# A helical minibinder against the conjugal transfer protein TrbM

A leucine, flanked by a phenylalanine and a cysteine, projects from a helix in the middle of this site on TrbM, a conjugal transfer protein from Enterobacterales. Loops and charged side chains surround it. All structures were modelled, and computation rather than experiment decided whether a mutation strengthened, weakened or maintained binding.

Target sequence: MNNKFLTALLMSILAFSSTYAVADDSDPSVINQSVDANDPCTVFLCMAGKVRGETPSECSGPNKTFFKIVKKKKGKFKPSQTFDARKAFLGNCPSADPKEVSKILSKFGKVR

Starting binder, with 63 residues and three helices: QNLSINEVLQEGAILLKEAKKDPEGAEKQMEEMKDLFSQQENKSKIVKFFEKIFLDLFEEVMQ

Co-folded model of the target and the binder:
Amino acid sequence: MNNKFLTALLMSILAFSSTYAVADDSDPSVINQSVDANDPCTVFLCMAGKVRGETPSECSGPNKTFFKIVKKKKGKFKPSQTFDARKAFLGNCPSADPKEVSKILSKFGKVR
Amino acid sequence: QNLSINEVLQEGAILLKEAKKDPEGAEKQMEEMKDLFSQQENKSKIVKFFEKIFLDLFEEVMQ
């Protein structure tokens, strides 16, 4: 089978591979490791860990971003609307596999 | 130009979607991704955690 998306990733990685060739330096095997606690993909990965019982302190911000998503009507917590809002937020991450998102939401989608 | 950690993981998610169609190719590409991560200097704890979660997801797909 053709893995065309991984081919694109590999081409990008190879373009950033460590090369000590000369003037046309396309050698960044270096990934930008900065992390945004409000980014849906960051939240997704931290919550995937939480489903697995792993909650490193560095995920406290991203986890908080997820649980801050709450829907209320007339001051009453709305679990189904909260679930849908959290689903939509995680859906903003293209890499968030729907099967894994469902696992996260089954555990945490309707809780405060 | 540097890829963000999330962009690298997004490409890995595409790998996961295609893995059952070509398991041998997916294993090879997963090893190449592992090599990329092993080359990163000064990995923070959260980056190491994301690597672990991604590898766990890959293993679940390959079951």

Each mutant was built on the current lead, the best design up to that point, and compared with it. Mutations always refer to the binder.

## Helix 3 and the connecting loops

The first mutant, L3E/L36K/F50P, ranked far lower than the starting design and had no reliable bound model. Binder F50, in helix 3, had rested against target V35, T42, L45 and C46. Proline would remove this aromatic contact and probably distort the helix. However, L36K also placed a charge where helix 2 had met target I13, S29 and I31, and L3E altered the loop beside target N32, so no single cause could be assigned.

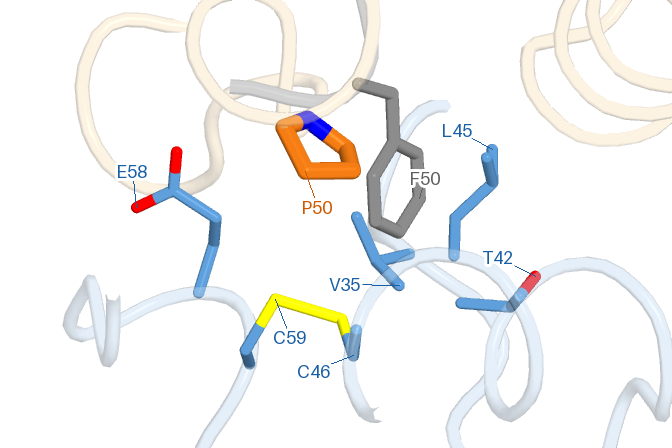
F50P is shown near target V35, T42, L45 and C46, with the old side chain gray, the new one orange and target residues blue, as in all close-ups. Dashes in these pictures mark polar contacts in a single prediction; a bond that most other predictions lack is treated as absent in the text.

With E41R, predicted affinity was essentially unchanged. This loop residue kept its backbone hydrogen bond to target Q33 and gained a salt bridge to target D27. An ion pair at an exposed edge competes with water, which may explain why it added so little. The starting design remained the lead.

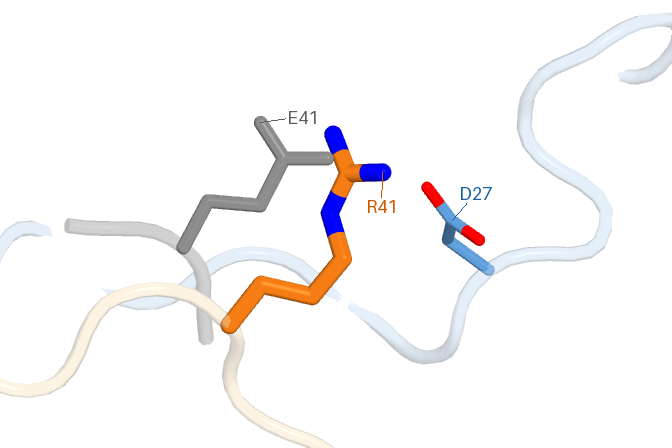
E41R is shown with target D27.

## Helix 1 and the surface around target L45

The modelled interface improved with L3R/L9I/A13M. In helix 1, binder A13 had reached only target S95, whereas methionine extended across C41, F44 and L45 and also made a backbone hydrogen bond to S95. Binder I9 settled against target L45, which leucine had only grazed. R3 lost the backbone bond to target N32, and the binder shifted, bringing its I5 against target S34 and V35. Fuller coverage of the hydrophobic surface was a plausible cause, although the mutations were not separated. All three were carried forward.

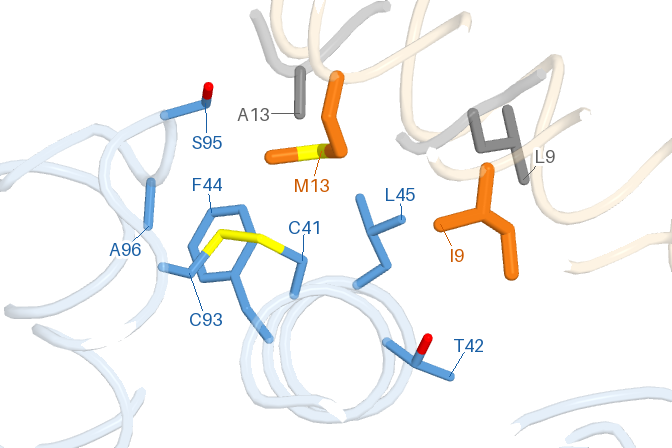
A13M and L9I are shown near target C41, F44, L45 and S95, with the old binder superposed on the new pose.

G12A/M13Q/D56E decreased predicted affinity and was discarded. Glutamine at position 13 hydrogen-bonded to target S95 but no longer covered C41, F44 or L45, as might be expected of a polar amide facing a nonpolar patch. In helix 3, binder D56 had formed a salt bridge with target R52, while the longer glutamate lay near the similarly charged target E54. Position 12 made no stable contact in either form. The pose moved, and either loss could have contributed.

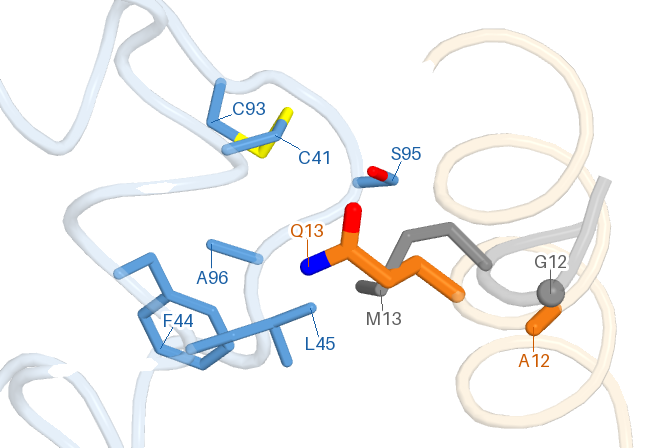
M13Q and G12A are shown near target C41, F44, L45 and S95, with the old binder superposed on the new pose.

## The hydrophobic face and charged edge of helix 3

F50Y/K52D ranked far below the current lead, and no dependable complex was obtained. Tyrosine added a hydroxyl to a ring that had lain against target V35, L45 and C46, where it might find no hydrogen-bond partner. Aspartate replaced a lysine that had paired with target E54, turning an attraction into a likely repulsion. Neither mutation was kept.

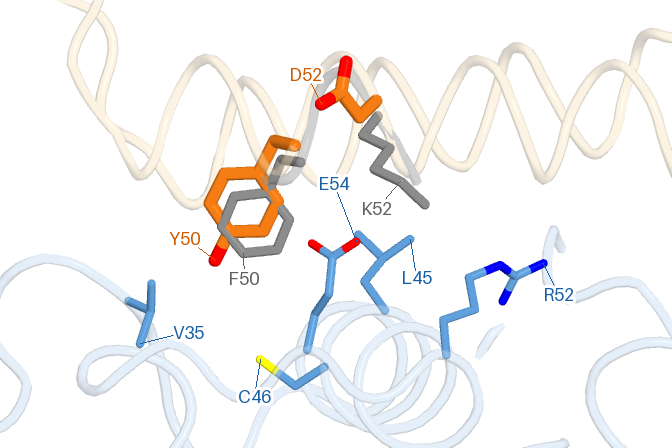
F50Y and K52D are shown with target V35, L45, C46, R52 and E54, with the mutant superposed on the earlier pose.

Predicted affinity increased with E60D, which became the current lead. Near the end of helix 3, the glutamate had formed salt bridges with target R52 and K103 but had also approached the acidic D97 and E100. The shorter aspartate kept the K103 bridge and remained near E100, while withdrawing from both R52 and D97. Reduced repulsion may have outweighed the lost ion pair.

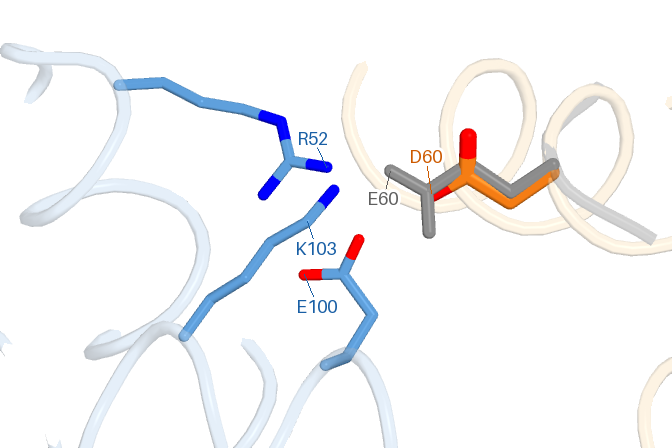
E60D is shown with target R52, E100 and K103, with the old binder superposed on the new pose.

The modelled interface deteriorated sharply with I46L/F54N, and the lead was retained. Binder I46 had touched target Q33, P56 and E58, but leucine, which branches farther from the backbone, met only E58. Asparagine at position 54 nearly lost the contact that phenylalanine had made with target L45. The binder also moved, and its N6 gave up backbone partners at target S34 and D36. Both mutations seemed to loosen the fit of helix 3.

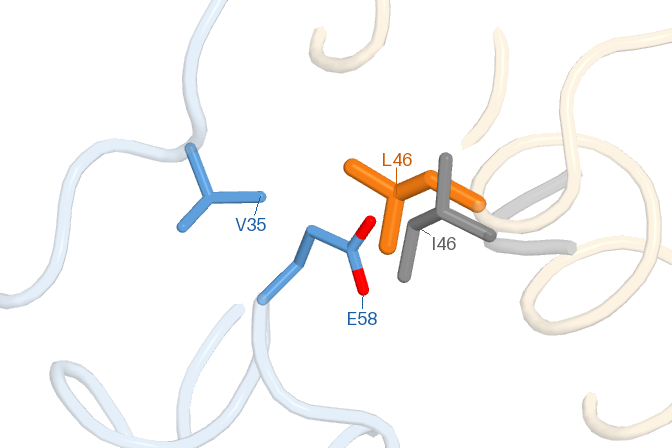
I46L is shown with target V35 and E58, with the old binder superposed on the new pose.

F49L ranked lower and was also set aside. The phenylalanine had occupied a recess lined by target C46, G49, E54, P56 and C59. Leucine kept G49, E54 and P56 and reached L45, but left both cysteines, and the shifted binder again lost the hydrogen bonds of its N6. Hydrophobicity alone appeared insufficient here, perhaps because a broad, flat ring better covered the surface opened by the target glycine.

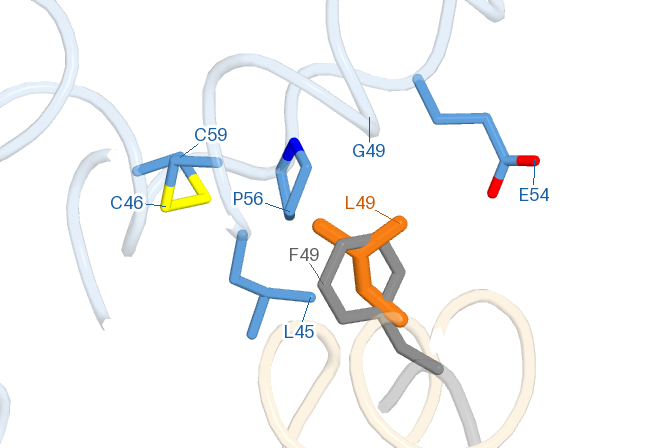
F49L is shown with target L45, C46, G49, E54, P56 and C59.

## Where helices 1 and 3 flank the target helix

M13I caused a large decrease in predicted affinity, so methionine stayed. Isoleucine still touched target C41 and L45 but lost F44 and S95, including the backbone hydrogen bond, and the pose changed. Like glutamine before it, it failed to span the whole patch. This suggested that the position needed a side chain that was long and flexible as well as nonpolar.

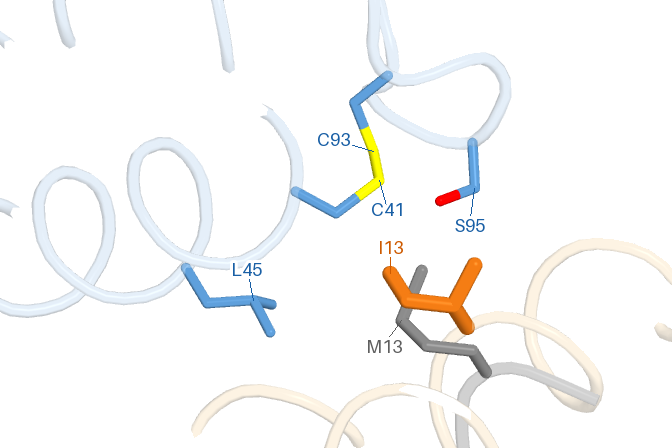
M13I is shown with target C41, L45, C93 and S95, with the old binder superposed on the new pose.

N42D/F49R/I53D ranked much lower, yielded no credible bound arrangement and was dropped. Binder N42, in a loop, had made no lasting contact. The other mutations placed charges on the hydrophobic face of helix 3, with arginine in the recess beside the target cysteines and aspartate where isoleucine had covered target A48 and G49. Burying these charges would probably be costly.

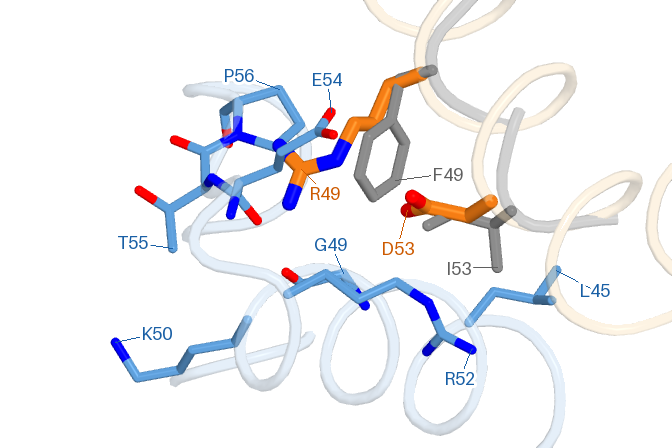
F49R and I53D are shown near target L45, G49, R52, E54 and P56, with the mutant superposed on the earlier pose.

L16S lowered predicted affinity and was not adopted. This helix 1 leucine had only brushed target S95, and serine made no persistent contact. So small a direct loss did not readily explain the result. Binder N6 also lost its contacts with target S34, V35 and D36, so the leucine may have helped to position the helix.

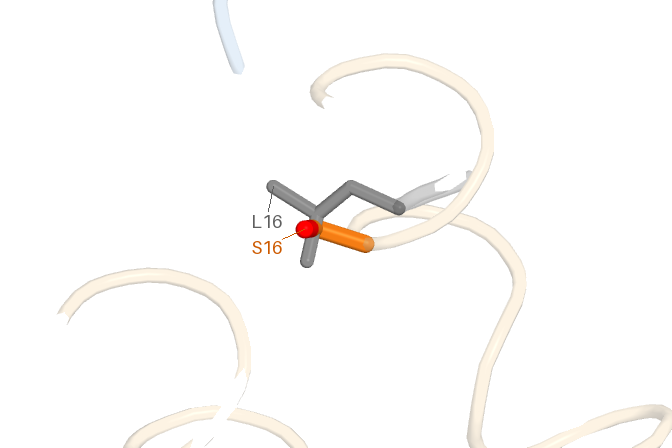
L16S is shown with the old binder superposed on the new pose, and no target residue is close enough to be drawn.

N2M/L57F ranked about level with the current lead and did not replace it. Methionine in the N-terminal loop lost a contact with target P28. In helix 3, phenylalanine met target F44 and E100 just as leucine had, so the larger ring was accommodated without finding new partners.

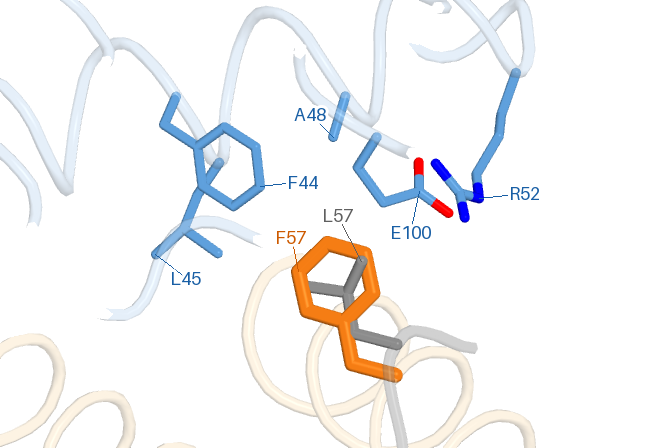
L57F is shown with target F44, L45, A48, R52 and E100.

L16Y/K20Q ranked higher, and both mutations were carried forward. Tyrosine reached target F44, S95 and D97, a boundary between nonpolar and polar surface that suits an aromatic ring tipped with a hydroxyl. Glutamine preserved the lysine's hydrogen bond to the target S95 backbone and its contact with D97. Binder D60 also regained its salt bridge to target R52. The new contacts pointed toward tyrosine, but it was not tested alone.

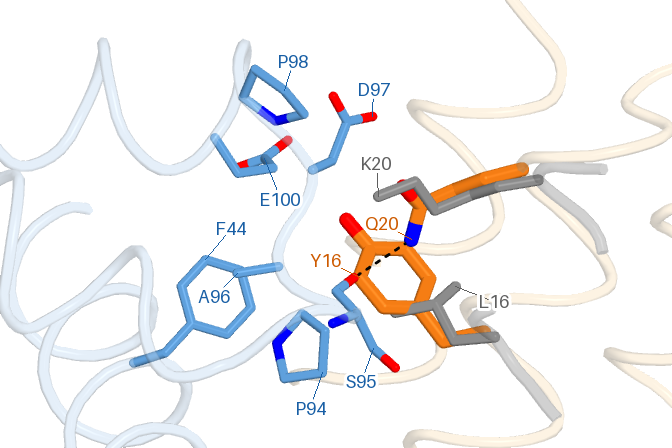
L16Y and K20Q are shown near target F44, S95, A96 and D97.

## The rim of the site and the surface near target E54

With K52R/F54L, the modelled interface deteriorated, and the lead stood. Arginine maintained the salt bridge to target E54, and leucine still touched target L45. The local contacts therefore explained little, although binder N6 once more lost its hold on target S34, V35 and D36.

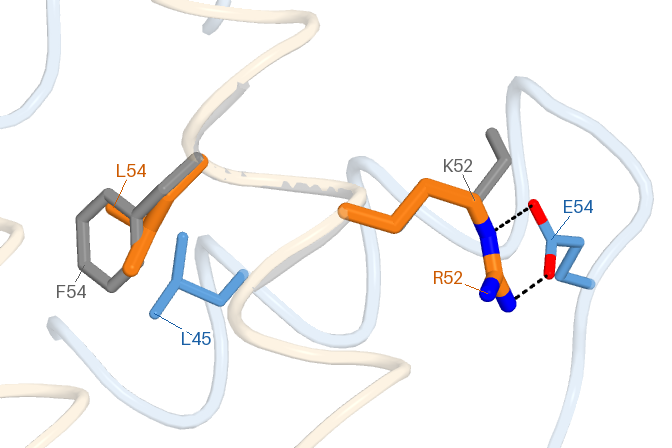
K52R and F54L are shown with target L45 and E54.

I14A/K17L/K52R left predicted affinity about where it was and was not taken forward. In helix 1, position 14 had no regular target partner before or after, and leucine at position 17 lay against target S95 as lysine had. Arginine again paired with target E54. Binder I5 and S44 lost hydrogen bonds to target N32 and Q33, respectively, with no evident net penalty.

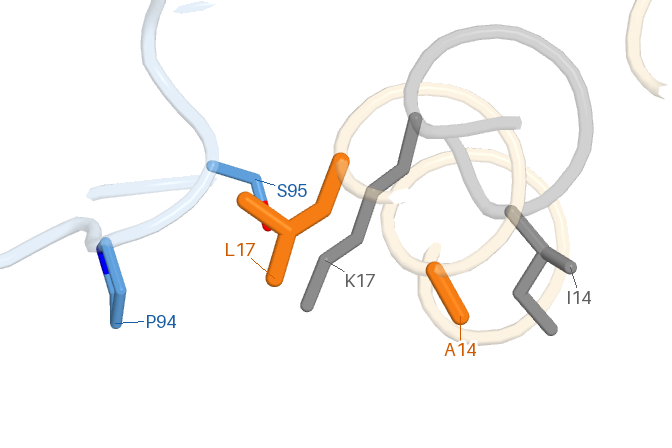
K17L and I14A are shown with target P94 and S95.

The ranking was likewise unmoved by L36I, and leucine was kept. This helix 2 position had touched the target in the starting model, but neither side chain now did so consistently. A conservative exchange away from the interface would be expected to matter little.

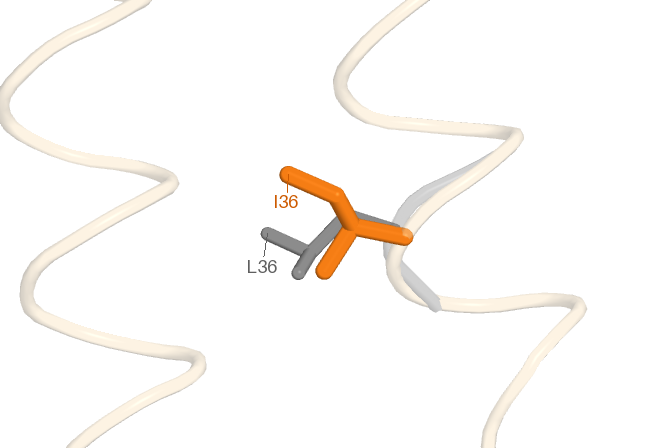
L36I is shown with no target residue close enough to be drawn.

K17L/K52R ranked alongside the current lead without displacing it. Contact with target S95 and the salt bridge to target E54 persisted, while binder I5 lost its backbone bond to target N32. Since K52R had now appeared in two neutral mutants, F54L was the likelier cause of the earlier decline. Phenylalanine may have supported the contact with target L45 better than a smaller residue could.

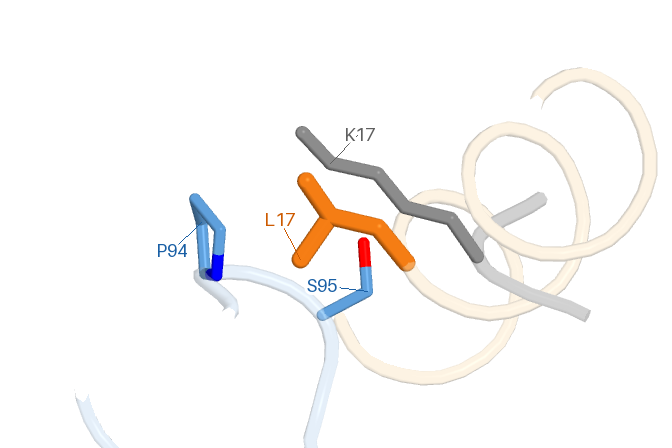
K17L is shown with target P94 and S95.

Predicted affinity fell steeply with F49M, which was rejected. Methionine retained target G49, E54 and P56 but, like leucine, lost C46 and C59. Farther away, binder Y16 separated from target F44 and binder Q20 from target D97. Both aliphatic replacements thus supported the inference that the ring seated the binder in this recess.

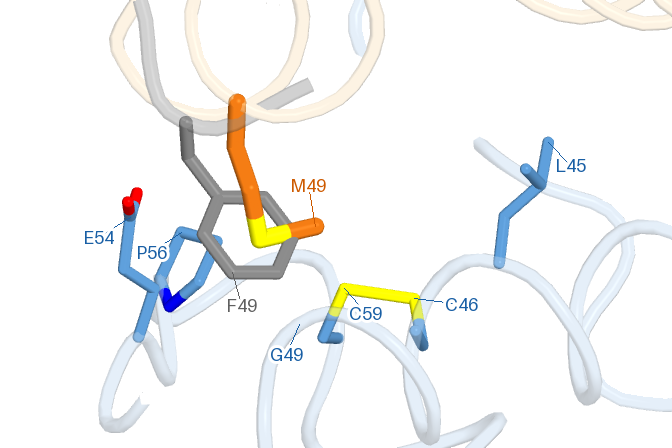
F49M is shown with target L45, C46, G49, E54, P56 and C59.

## The resulting interface

The best design carried L3R, L9I, A13M, L16Y, K20Q and E60D. It ranked far higher than the starting binder, and its interface was modelled with confidence.

Final sequence: QNRSINEVIQEGMILYKEAQKDPEGAEKQMEEMKDLFSQQENKSKIVKFFEKIFLDLFEDVMQ

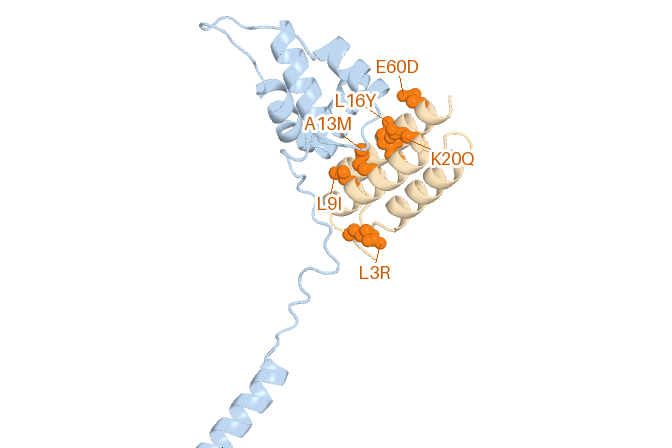
The final complex is shown with the target pale blue, the binder pale orange and the side chains that differ from the start as orange spheres.

The predictions favored hydrophobic coverage of the target helix from two sides. On binder helix 3, they favored phenylalanine at position 49 against target C46 and C59. F50 and F54 beside target L45, together with I46 and I53, completed this face, although they were changed only in combination. On helix 1, the preferred arrangement had a long, unbranched methionine at position 13 spanning target C41, F44, L45 and S95, with I9 against L45 and a bulky Y16 reaching F44 and D97.

Around this core, the favored design used binder N6 and Q20 to hydrogen-bond to target loop backbones, a positive residue at position 52 to face target E54, and short aspartates at positions 56 and 60 to meet target R52 and K103. Binder positions 14, 17, 36, 41 and 57 tolerated the replacements tried. The predictions argued against aliphatic substitutes for F49, isoleucine at position 13 and serine at position 16. Less directly, they also disfavored proline, charges or polar groups on the hydrophobic face, and acidic side chains directed toward target E54 or D97.